The binder covers a largely hydrophobic surface of the Stage 0 sporulation protein A homolog from Bacillota, where a helix, neighboring strands and their connecting loops form a patch with a polar rim at one end. All structures and binding effects described here come from computation, and none is an experimental result.

Target sequence: MLQIAICDDDRLHLKHTRKLSEGILDGHSPVFSEFSGANELLFKMEATAYVPDIALLDIQMPGINGIELAGEINRIAPECKIVFISSYIFYAPEVYDTEHIYFVLKSQIDERLPLALSKAVASIAKPKCFMSVKSGASVTRLPAESVMYLERVLHKTRVVTGAGSFMTTQSPAELLSGIGDDNAFIHCHQSYWVNVRNVATMETNGFKLASGALVPISRAQKVNAKEAFFRMLAEKK

Starting binder sequence: SSAEKKARIDKAWEEYRTAMKQFWKALQSADEELEENGGANEEELKKEVAKEFKALGKNQSRYREAYRQ

Modelled complex:
Amino acid sequence: MLQIAICDDDRLHLKHTRKLSEGILDGHSPVFSEFSGANELLFKMEATAYVPDIALLDIQMPGINGIELAGEINRIAPECKIVFISSYIFYAPEVYDTEHIYFVLKSQIDERLPLALSKAVASIAKPKCFMSVKSGASVTRLPAESVMYLERVLHKTRVVTGAGSFMTTQSPAELLSGIGDDNAFIHCHQSYWVNVRNVATMETNGFKLASGALVPISRAQKVNAKEAFFRMLAEKK
Amino acid sequence: SSAEKKARIDKAWEEYRTAMKQFWKALQSADEELEENGGANEEELKKEVAKEFKALGKNQSRYREAYRQ
Repeated sequence: MLQIAICDDDRLHLKHTRKLSEGILDGHSPVFSEFSGANELLFKMEATAYVPDIALLDIQMPGINGIELAGEINRIAPECKIVFISSYIFYAPEVYDTEHIYFVLKSQIDERLPLALSKAVASIAKPKCFMSVKSGASVTRLPAESVMYLERVLHKTRVVTGAGSFMTTQSPAELLSGIGDDNAFIHCHQSYWVNVRNVATMETNGFKLASGALVPISRAQKVNAKEAFFRMLAEKK
Repeated sequence: SSAEKKARIDKAWEEYRTAMKQFWKALQSADEELEENGGANEEELKKEVAKEFKALGKNQSRYREAYRQ
């Protein structure tokens, strides 16, 4: 889910920006948090570990202005993308080659905000974690997020996705090492590794996935699986 | 070392903070001048604001890089 902060002391402008952004980001499951001033946003970030993926900031605000606010946001969250929204009558160059900072005039918001948000989202596209699955002579690169779980079946591993499954001689450890140490897979049973981002419900003896599939949790792994599941739920809200 | 990493991050942050101040100043100066002169030198003012915005982005990227290392 994509965390969006909007900070603007003008309620009408704030609601307009949110409405536009909802339409633009419809395909990215956005969660909006609205702030009427910089201190409210900074307090939430410091007190609750809230980390926005994108911050839409009005530049001209009383007290802490939007440029100062962007600095304070990036001190806490260096990866947060900043979109300045400005009432100034100058047009900043629309072609500005940065990964993290974008500038949109309020007078052009309808035509420019889609461009800025598209670039910001593309920049957030985390280092594409792809799982390389060898099946016979073929290699398939699967987005790691698309993999629901891994199942060990005798000497092979079943890689299960929403579109189907793949059988490989690669071990779960080999498959997971290719997508980095900070991945969302939990070894919840001697034969199962579940992608926690696909879990809808943790039940007593299993994870129920959004697809309806049930992935078992062994008695030996129950405590560790529970801790890992709740830790993942607490990260990047 | 940890002290060297912290010093590098602090320096990069101060440079980013300076770039923030310069961009803010450029926006305010351009807005005031355009309002007073009715747009007579609008293209030159746009270039100055764009220059400071580019510097802001560059220094933000340097800060992010220092933080990640």

The binder is a 69-residue miniprotein with two helices. Its M20, F23, W24 and L27 on the first helix, with F53 and L56 on the second, cover a patch that includes target I59, I67, F84, Y88, I101 and F103. At the rim, binder Y16 and Q60 hydrogen-bond to target N74, while binder R64 and R68 form salt bridges with target E79. Each step makes mutations in the parent, meaning the best binder so far, and is judged against it.

The first step is Y67R, on the second helix, where the tyrosine rests against target P78. Predicted affinity rises sharply, and the variant becomes the parent. The arginine keeps that contact and adds a hydrogen bond to the backbone of target R75. Its long side chain probably suits the rim because it can lie along the proline while donating to a carbonyl near the end of the target helix.

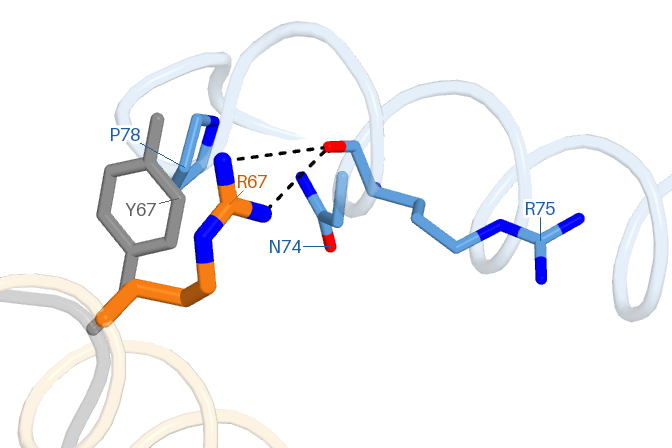
Y67R beside target N74, R75 and P78, with the old side chain in gray, the new one in orange and target residues in blue. Each close-up shows one of several predicted models, with close polar atoms joined by dashes; the text goes by what most predictions agree on, which may be fewer bonds.

Step 2 combines F23Y+W24T+D31W+F53H. In the parent, F23 touches target I67, F84 and F103; W24 touches target I59, N65, I67 and Y88; D31 meets target Y88; and F53 covers target F84 and I101 through F103. The variant ranks far worse and is discarded. It has no reliable placement on the target. Making three central aromatic residues more polar plausibly weakens the hydrophobic core, although no single mutation can be blamed.

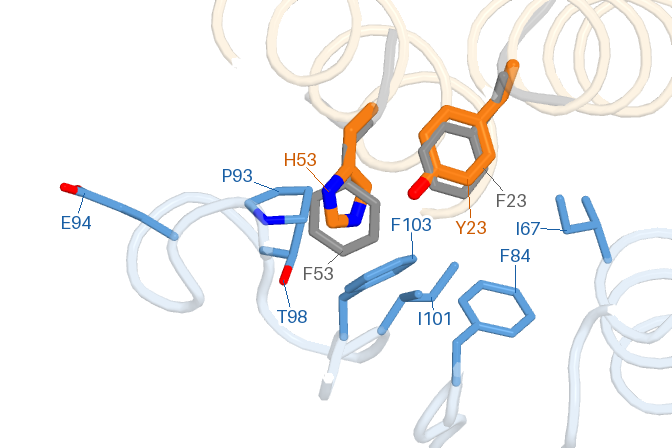
F53H and F23Y, overlaid on the parent's pose, with target I67, F84, I101 and F103.

In step 3, R17K+K46R+L56F+Y63E, the original R17 has no consistent partner, K46 lies against target Y91, L56 against target F84 and I101, and Y63 against target R75. Computed binding goes down steeply, so the parent stays. The bound arrangement is too uncertain to supply new contacts. Crowding at binder position 56 or loss of the ring at 63 could contribute, but these effects are not separated.

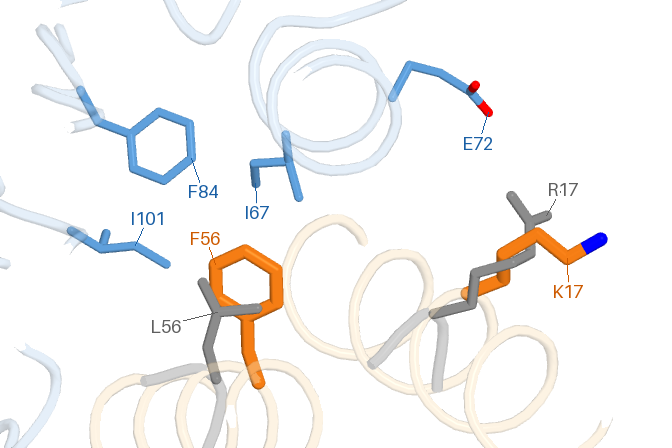
L56F and R17K with target I67, E72, F84 and I101.

K54P, in step 4, replaces a second-helix lysine that forms a salt bridge with target D97. It is predicted to be strongly deleterious and is not kept. The proline makes no lasting contact, the binder shifts, and contacts between binder F53 and target Y102 and between binder L56 and target F84 disappear. Besides removing the charge pair, proline probably distorts the helix beside these core residues, since it lacks a backbone amide hydrogen.

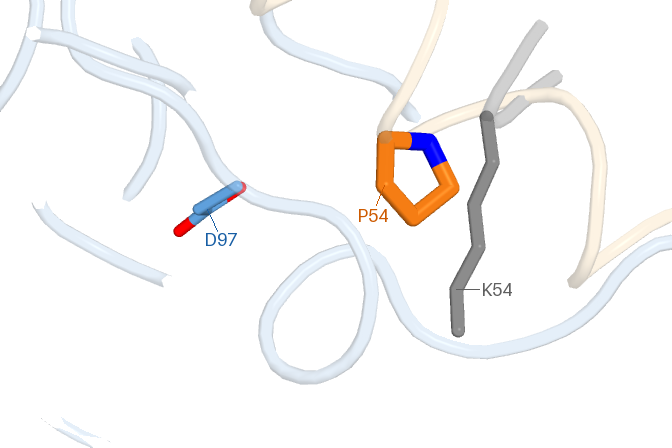
K54P with target D97.

Step 5 makes L56Y, at the leucine seated on target F84 and I101. The variant ranks far lower and is set aside. The tyrosine retains both partners and also reaches target I67, but binder K46 loses target Y91 and binder Q60 loses target H100. A larger ring with a polar hydroxyl may fit this hydrophobic site poorly, disturbing the way the second helix lies.

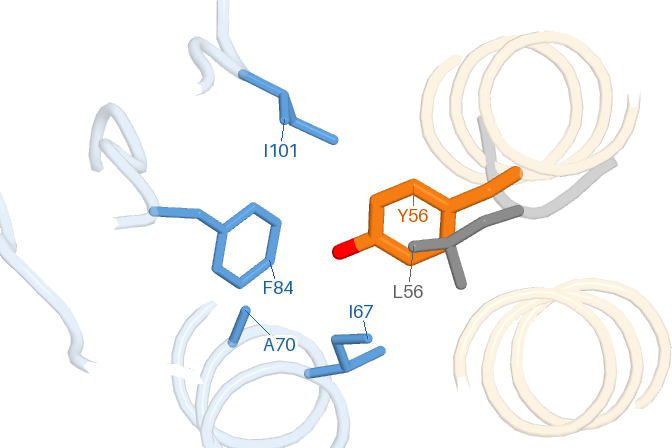
L56Y among target I67, A70, F84 and I101.

Step 6, M20Q, changes a first-helix methionine that touches target I67 and G71. Computed binding goes up, and the mutation joins Y67R in the parent. The glutamine touches only target I67, and binder W24 loses its contact with target Y88. The contacts do not explain the gain, although the result suggests that this position accepts a flexible polar side chain.

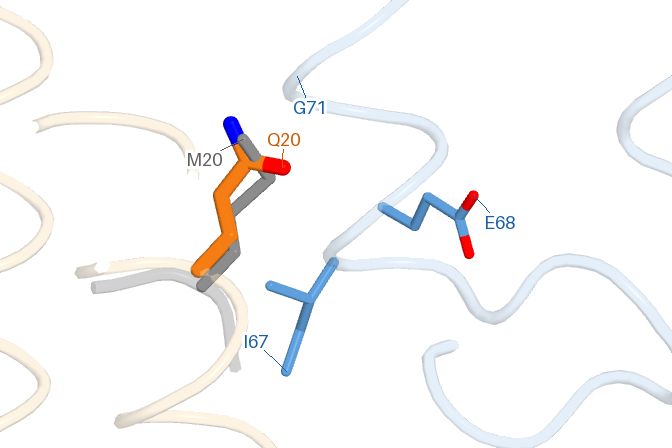
M20Q with target I67, E68 and G71.

Step 7 introduces Q20I+Q28N+L45Q+K54R. Beforehand, Q20 rests on target I67, Q28 and K54 only graze target Y88 and Y96, respectively, and L45 has no regular partner. Predicted affinity falls sharply, and the set is dropped. No dependable pose emerges. The branched isoleucine and the asparagine both favor helices less than glutamine does, which might matter, but the cause cannot be assigned.

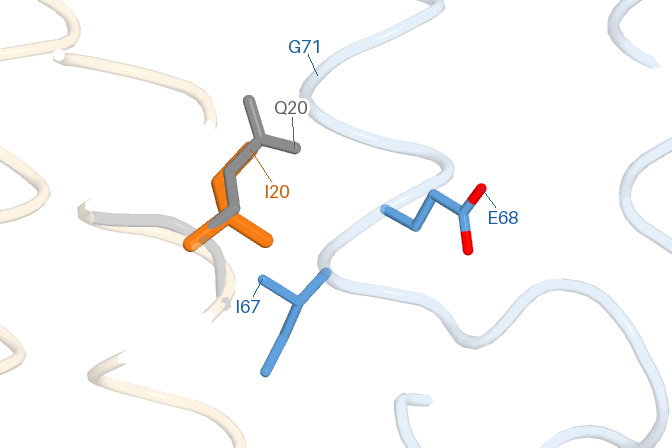
Q20I, superimposed on the parent's pose, with target I67, E68 and G71.

S2A, in step 8, alters a serine near the binder's amino terminus that does not engage the target. The mutation is predicted to be neutral and is not retained. Binder K46 gains a contact with target F90, but the alanine itself stays out of the interface, which probably accounts for the lack of effect.

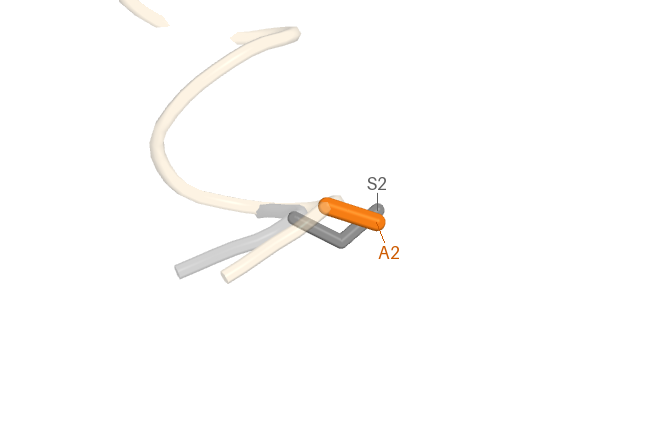
S2A, with no target residue near enough to show.

Step 9 makes Q20F at the glutamine lying against target I67. This variant ranks far worse, leaving glutamine in the parent. The phenylalanine reaches target I67, A70, G71 and F84, while its neighbors rearrange: binder Y16, L27 and F53 lose target G71, I59 and F84, respectively, although binder W24 and L27 gain other contacts. The ring may compete for space that other binder residues already fill well.

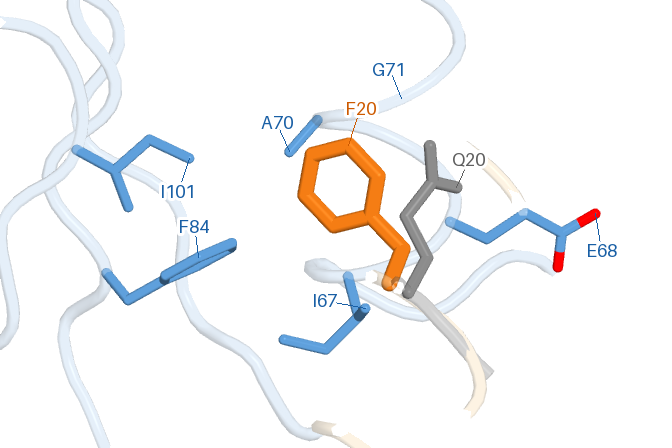
Q20F with target I67, A70, G71 and F84.

In step 10, A50Q lengthens a second-helix alanine that only brushes target P93 and Y96. Computed binding is essentially unchanged, and the parent stands. The glutamine lies against target Y91 and hydrogen-bonds to it, and binder W24 regains target Y88. The new bond may do little more than repay the cost of ordering and desolvating a flexible side chain.

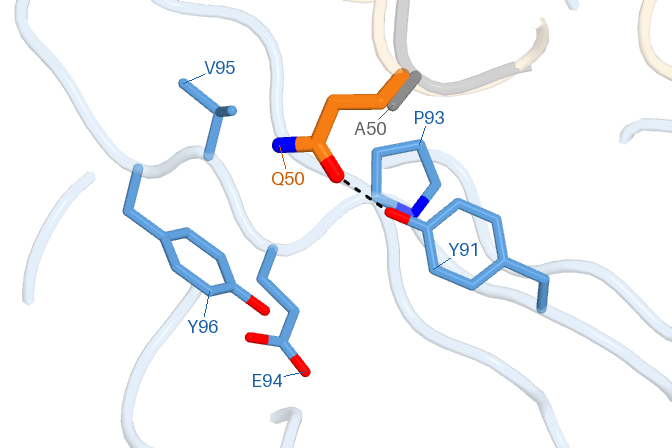
A50Q with target Y91, P93 and Y96.

Step 11 is E42D, shortening a second-helix glutamate in marginal contact with target F90. The variant ranks about level with the parent and is not adopted. The aspartate has no persistent partner, suggesting that the original glancing contact contributes little.

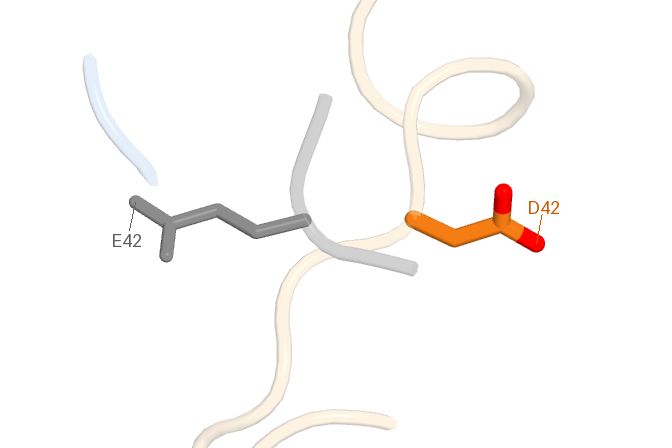
E42D, with the parent laid onto the variant's pose and no target residue close enough to draw.

Step 12, Q60D, replaces the glutamine that hydrogen-bonds to target N74 and leans on target I101. Predicted affinity falls a long way, and the mutation is rejected. The aspartate keeps both interactions, but binder Y16 loses its hydrogen bond to target N74, and binder F53 and R64 lose packing against target F84 and E79, respectively. New backbone hydrogen bonds from binder Q20 and R67 evidently do not compensate. A short, negative side chain is probably ill suited to a rim bearing backbone carbonyls and target E79.

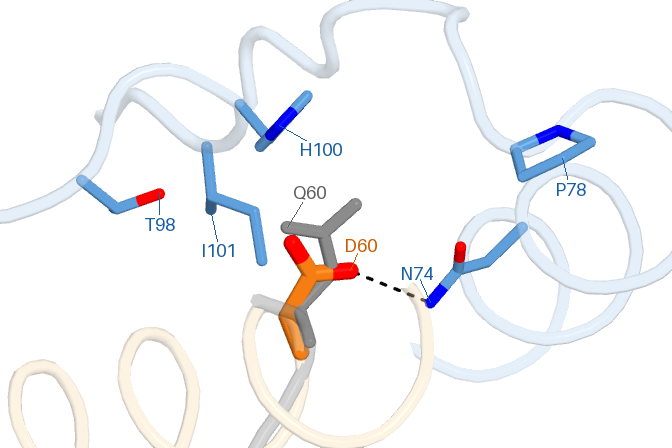
Q60D with target N74, P78, H100 and I101.

Step 13 combines S2A+E15A+K47A+Q60L. Of the original residues, only Q60 engages the target, through target N74 and I101. The combination ranks lower and is not carried forward. The leucine touches target N74, H100 and I101 but cannot form the side-chain hydrogen bond. That loss is a plausible cause, since S2A alone is neutral, though the two other alanine mutations may contribute.

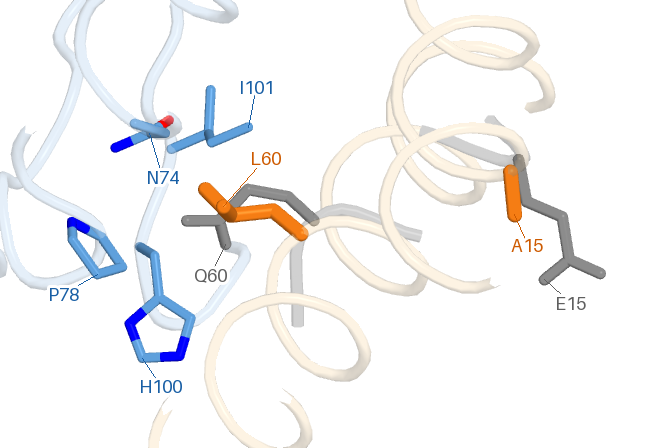
Q60L and E15A with target N74, P78, H100 and I101.

G39P, in step 14, changes a glycine in the loop between the binder's helices, where it has no stable target contact. Predicted affinity holds steady, and the parent is unchanged. The proline also stays clear of the target. This loop apparently accommodates a backbone restriction that the helix at binder position 54 does not.

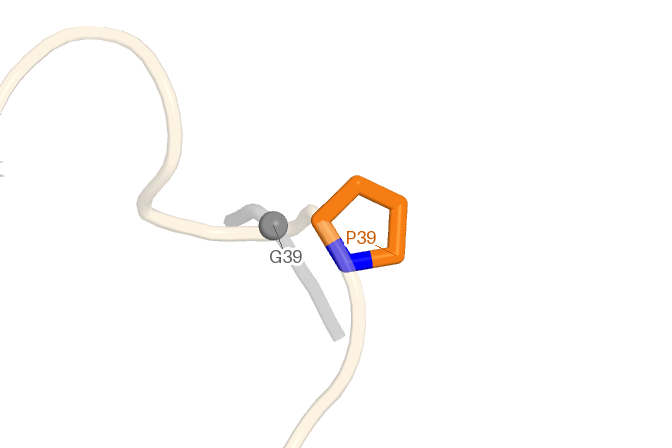
G39P, with no target residue within drawing range.

Step 15 makes Q20M+D31H+E32K+Q60P. In the parent, Q20 touches target I67, D31 touches target Y88, E32 has no regular partner, and Q60 engages target N74 and I101. The set is predicted to be highly deleterious and is discarded. The binder cannot be placed with confidence. Proline within the second helix is a likely culprit, and the return to methionine undoes an earlier gain, but neither effect is isolated here.

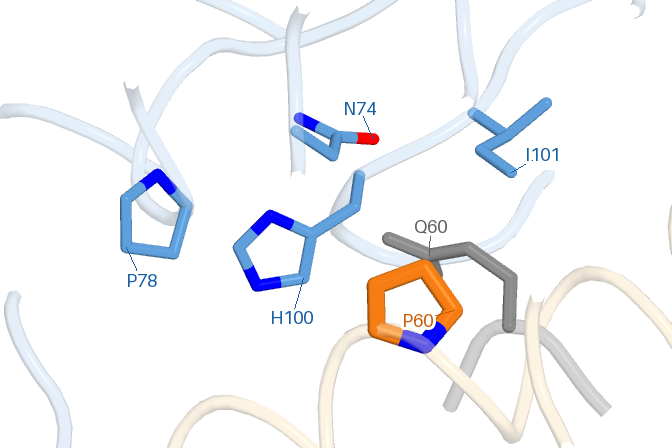
Q60P with target N74, P78, H100 and I101.

Step 16 makes A3E+D31H+E32K+Q60R. Neither A3 nor E32 holds a target contact, while D31 meets target Y88 and Q60 meets target N74 and I101. The variant ranks higher, and all four mutations enter the parent. Binder H31 keeps the contact with target Y88 and adds a hydrogen bond to its backbone. Binder R60 preserves the glutamine's interactions, lies against target H100, and donates hydrogen bonds to the backbones of target P78 and C80. These gains may outweigh its proximity to the positive target K81 and the loss of a hydrogen bond between binder R64 and target H100. Credit cannot be divided among the mutations, but the presence of D31H+E32K here suggests that this pair alone does not explain step 15.

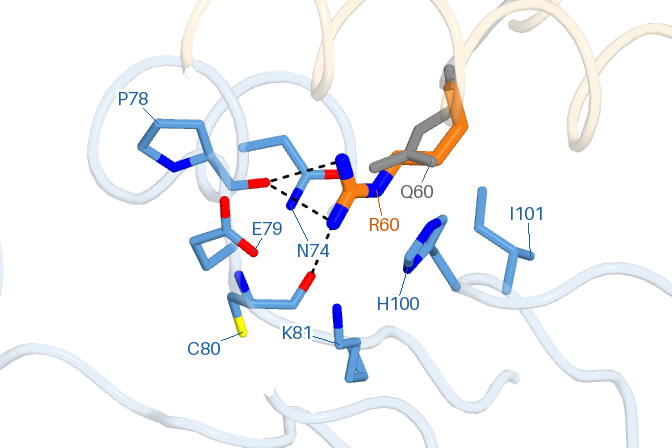
Q60R with target N74, P78, C80, K81, H100 and I101.

Step 17, R67L, replaces the arginine that rests on target P78 and hydrogen-bonds to the backbone of target R75. Computed binding goes down, so the arginine stays. The leucine keeps the proline contact but loses the hydrogen bond. Tyrosine and leucine both provide only packing here and both rank below arginine, supporting the inference that the backbone bond matters.

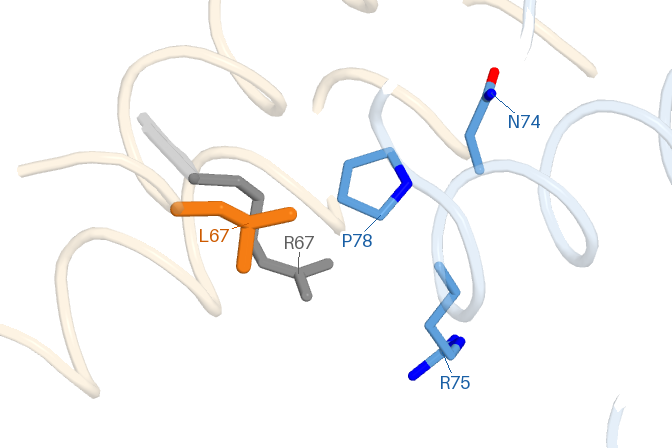
R67L with target N74, R75 and P78.

The best design overall is the one from step 16, which carries A3E+M20Q+D31H+E32K+Q60R+Y67R. It ranks far better than the starting binder, and its interface is predicted with confidence.

Final binder sequence: SSEEKKARIDKAWEEYRTAQKQFWKALQSAHKELEENGGANEEELKKEVAKEFKALGKNRSRYREARRQ

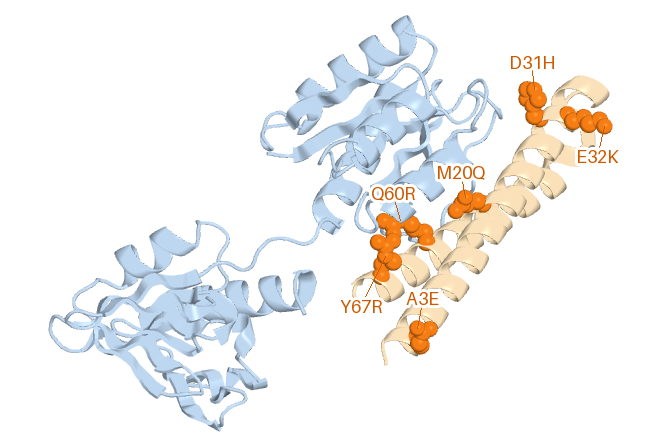
The whole final complex, with the target in pale blue, the binder in pale orange and side chains that differ from the start as orange spheres.

Against this target, the predictions favor a closely fitted hydrophobic core. Binder F23, W24 and L27 cover the region around target I59, I67, Y88 and F103, while binder F53 and L56 sit on target F84 and I101. Extra bulk is disfavored even when it adds contacts: leucine is preferred to tyrosine at binder position 56, and glutamine to methionine or phenylalanine at position 20.

At the rim, the predictions favor long hydrogen-bond donors that reach the target backbone. Arginine at binder position 67 has the clearest support, while arginine at 60 and histidine at 31 are supported as part of a combination. The best design also keeps binder Y16 bonded to target N74, and binder R64 and R68 paired with target E79. The mutations tried singly at binder positions 2, 39, 42 and 50 make little difference. The changes to avoid, by these predictions, are aspartate at binder position 60, proline within the second helix, rings at positions 20 and 56, and simultaneous polar replacement of the core aromatic residues.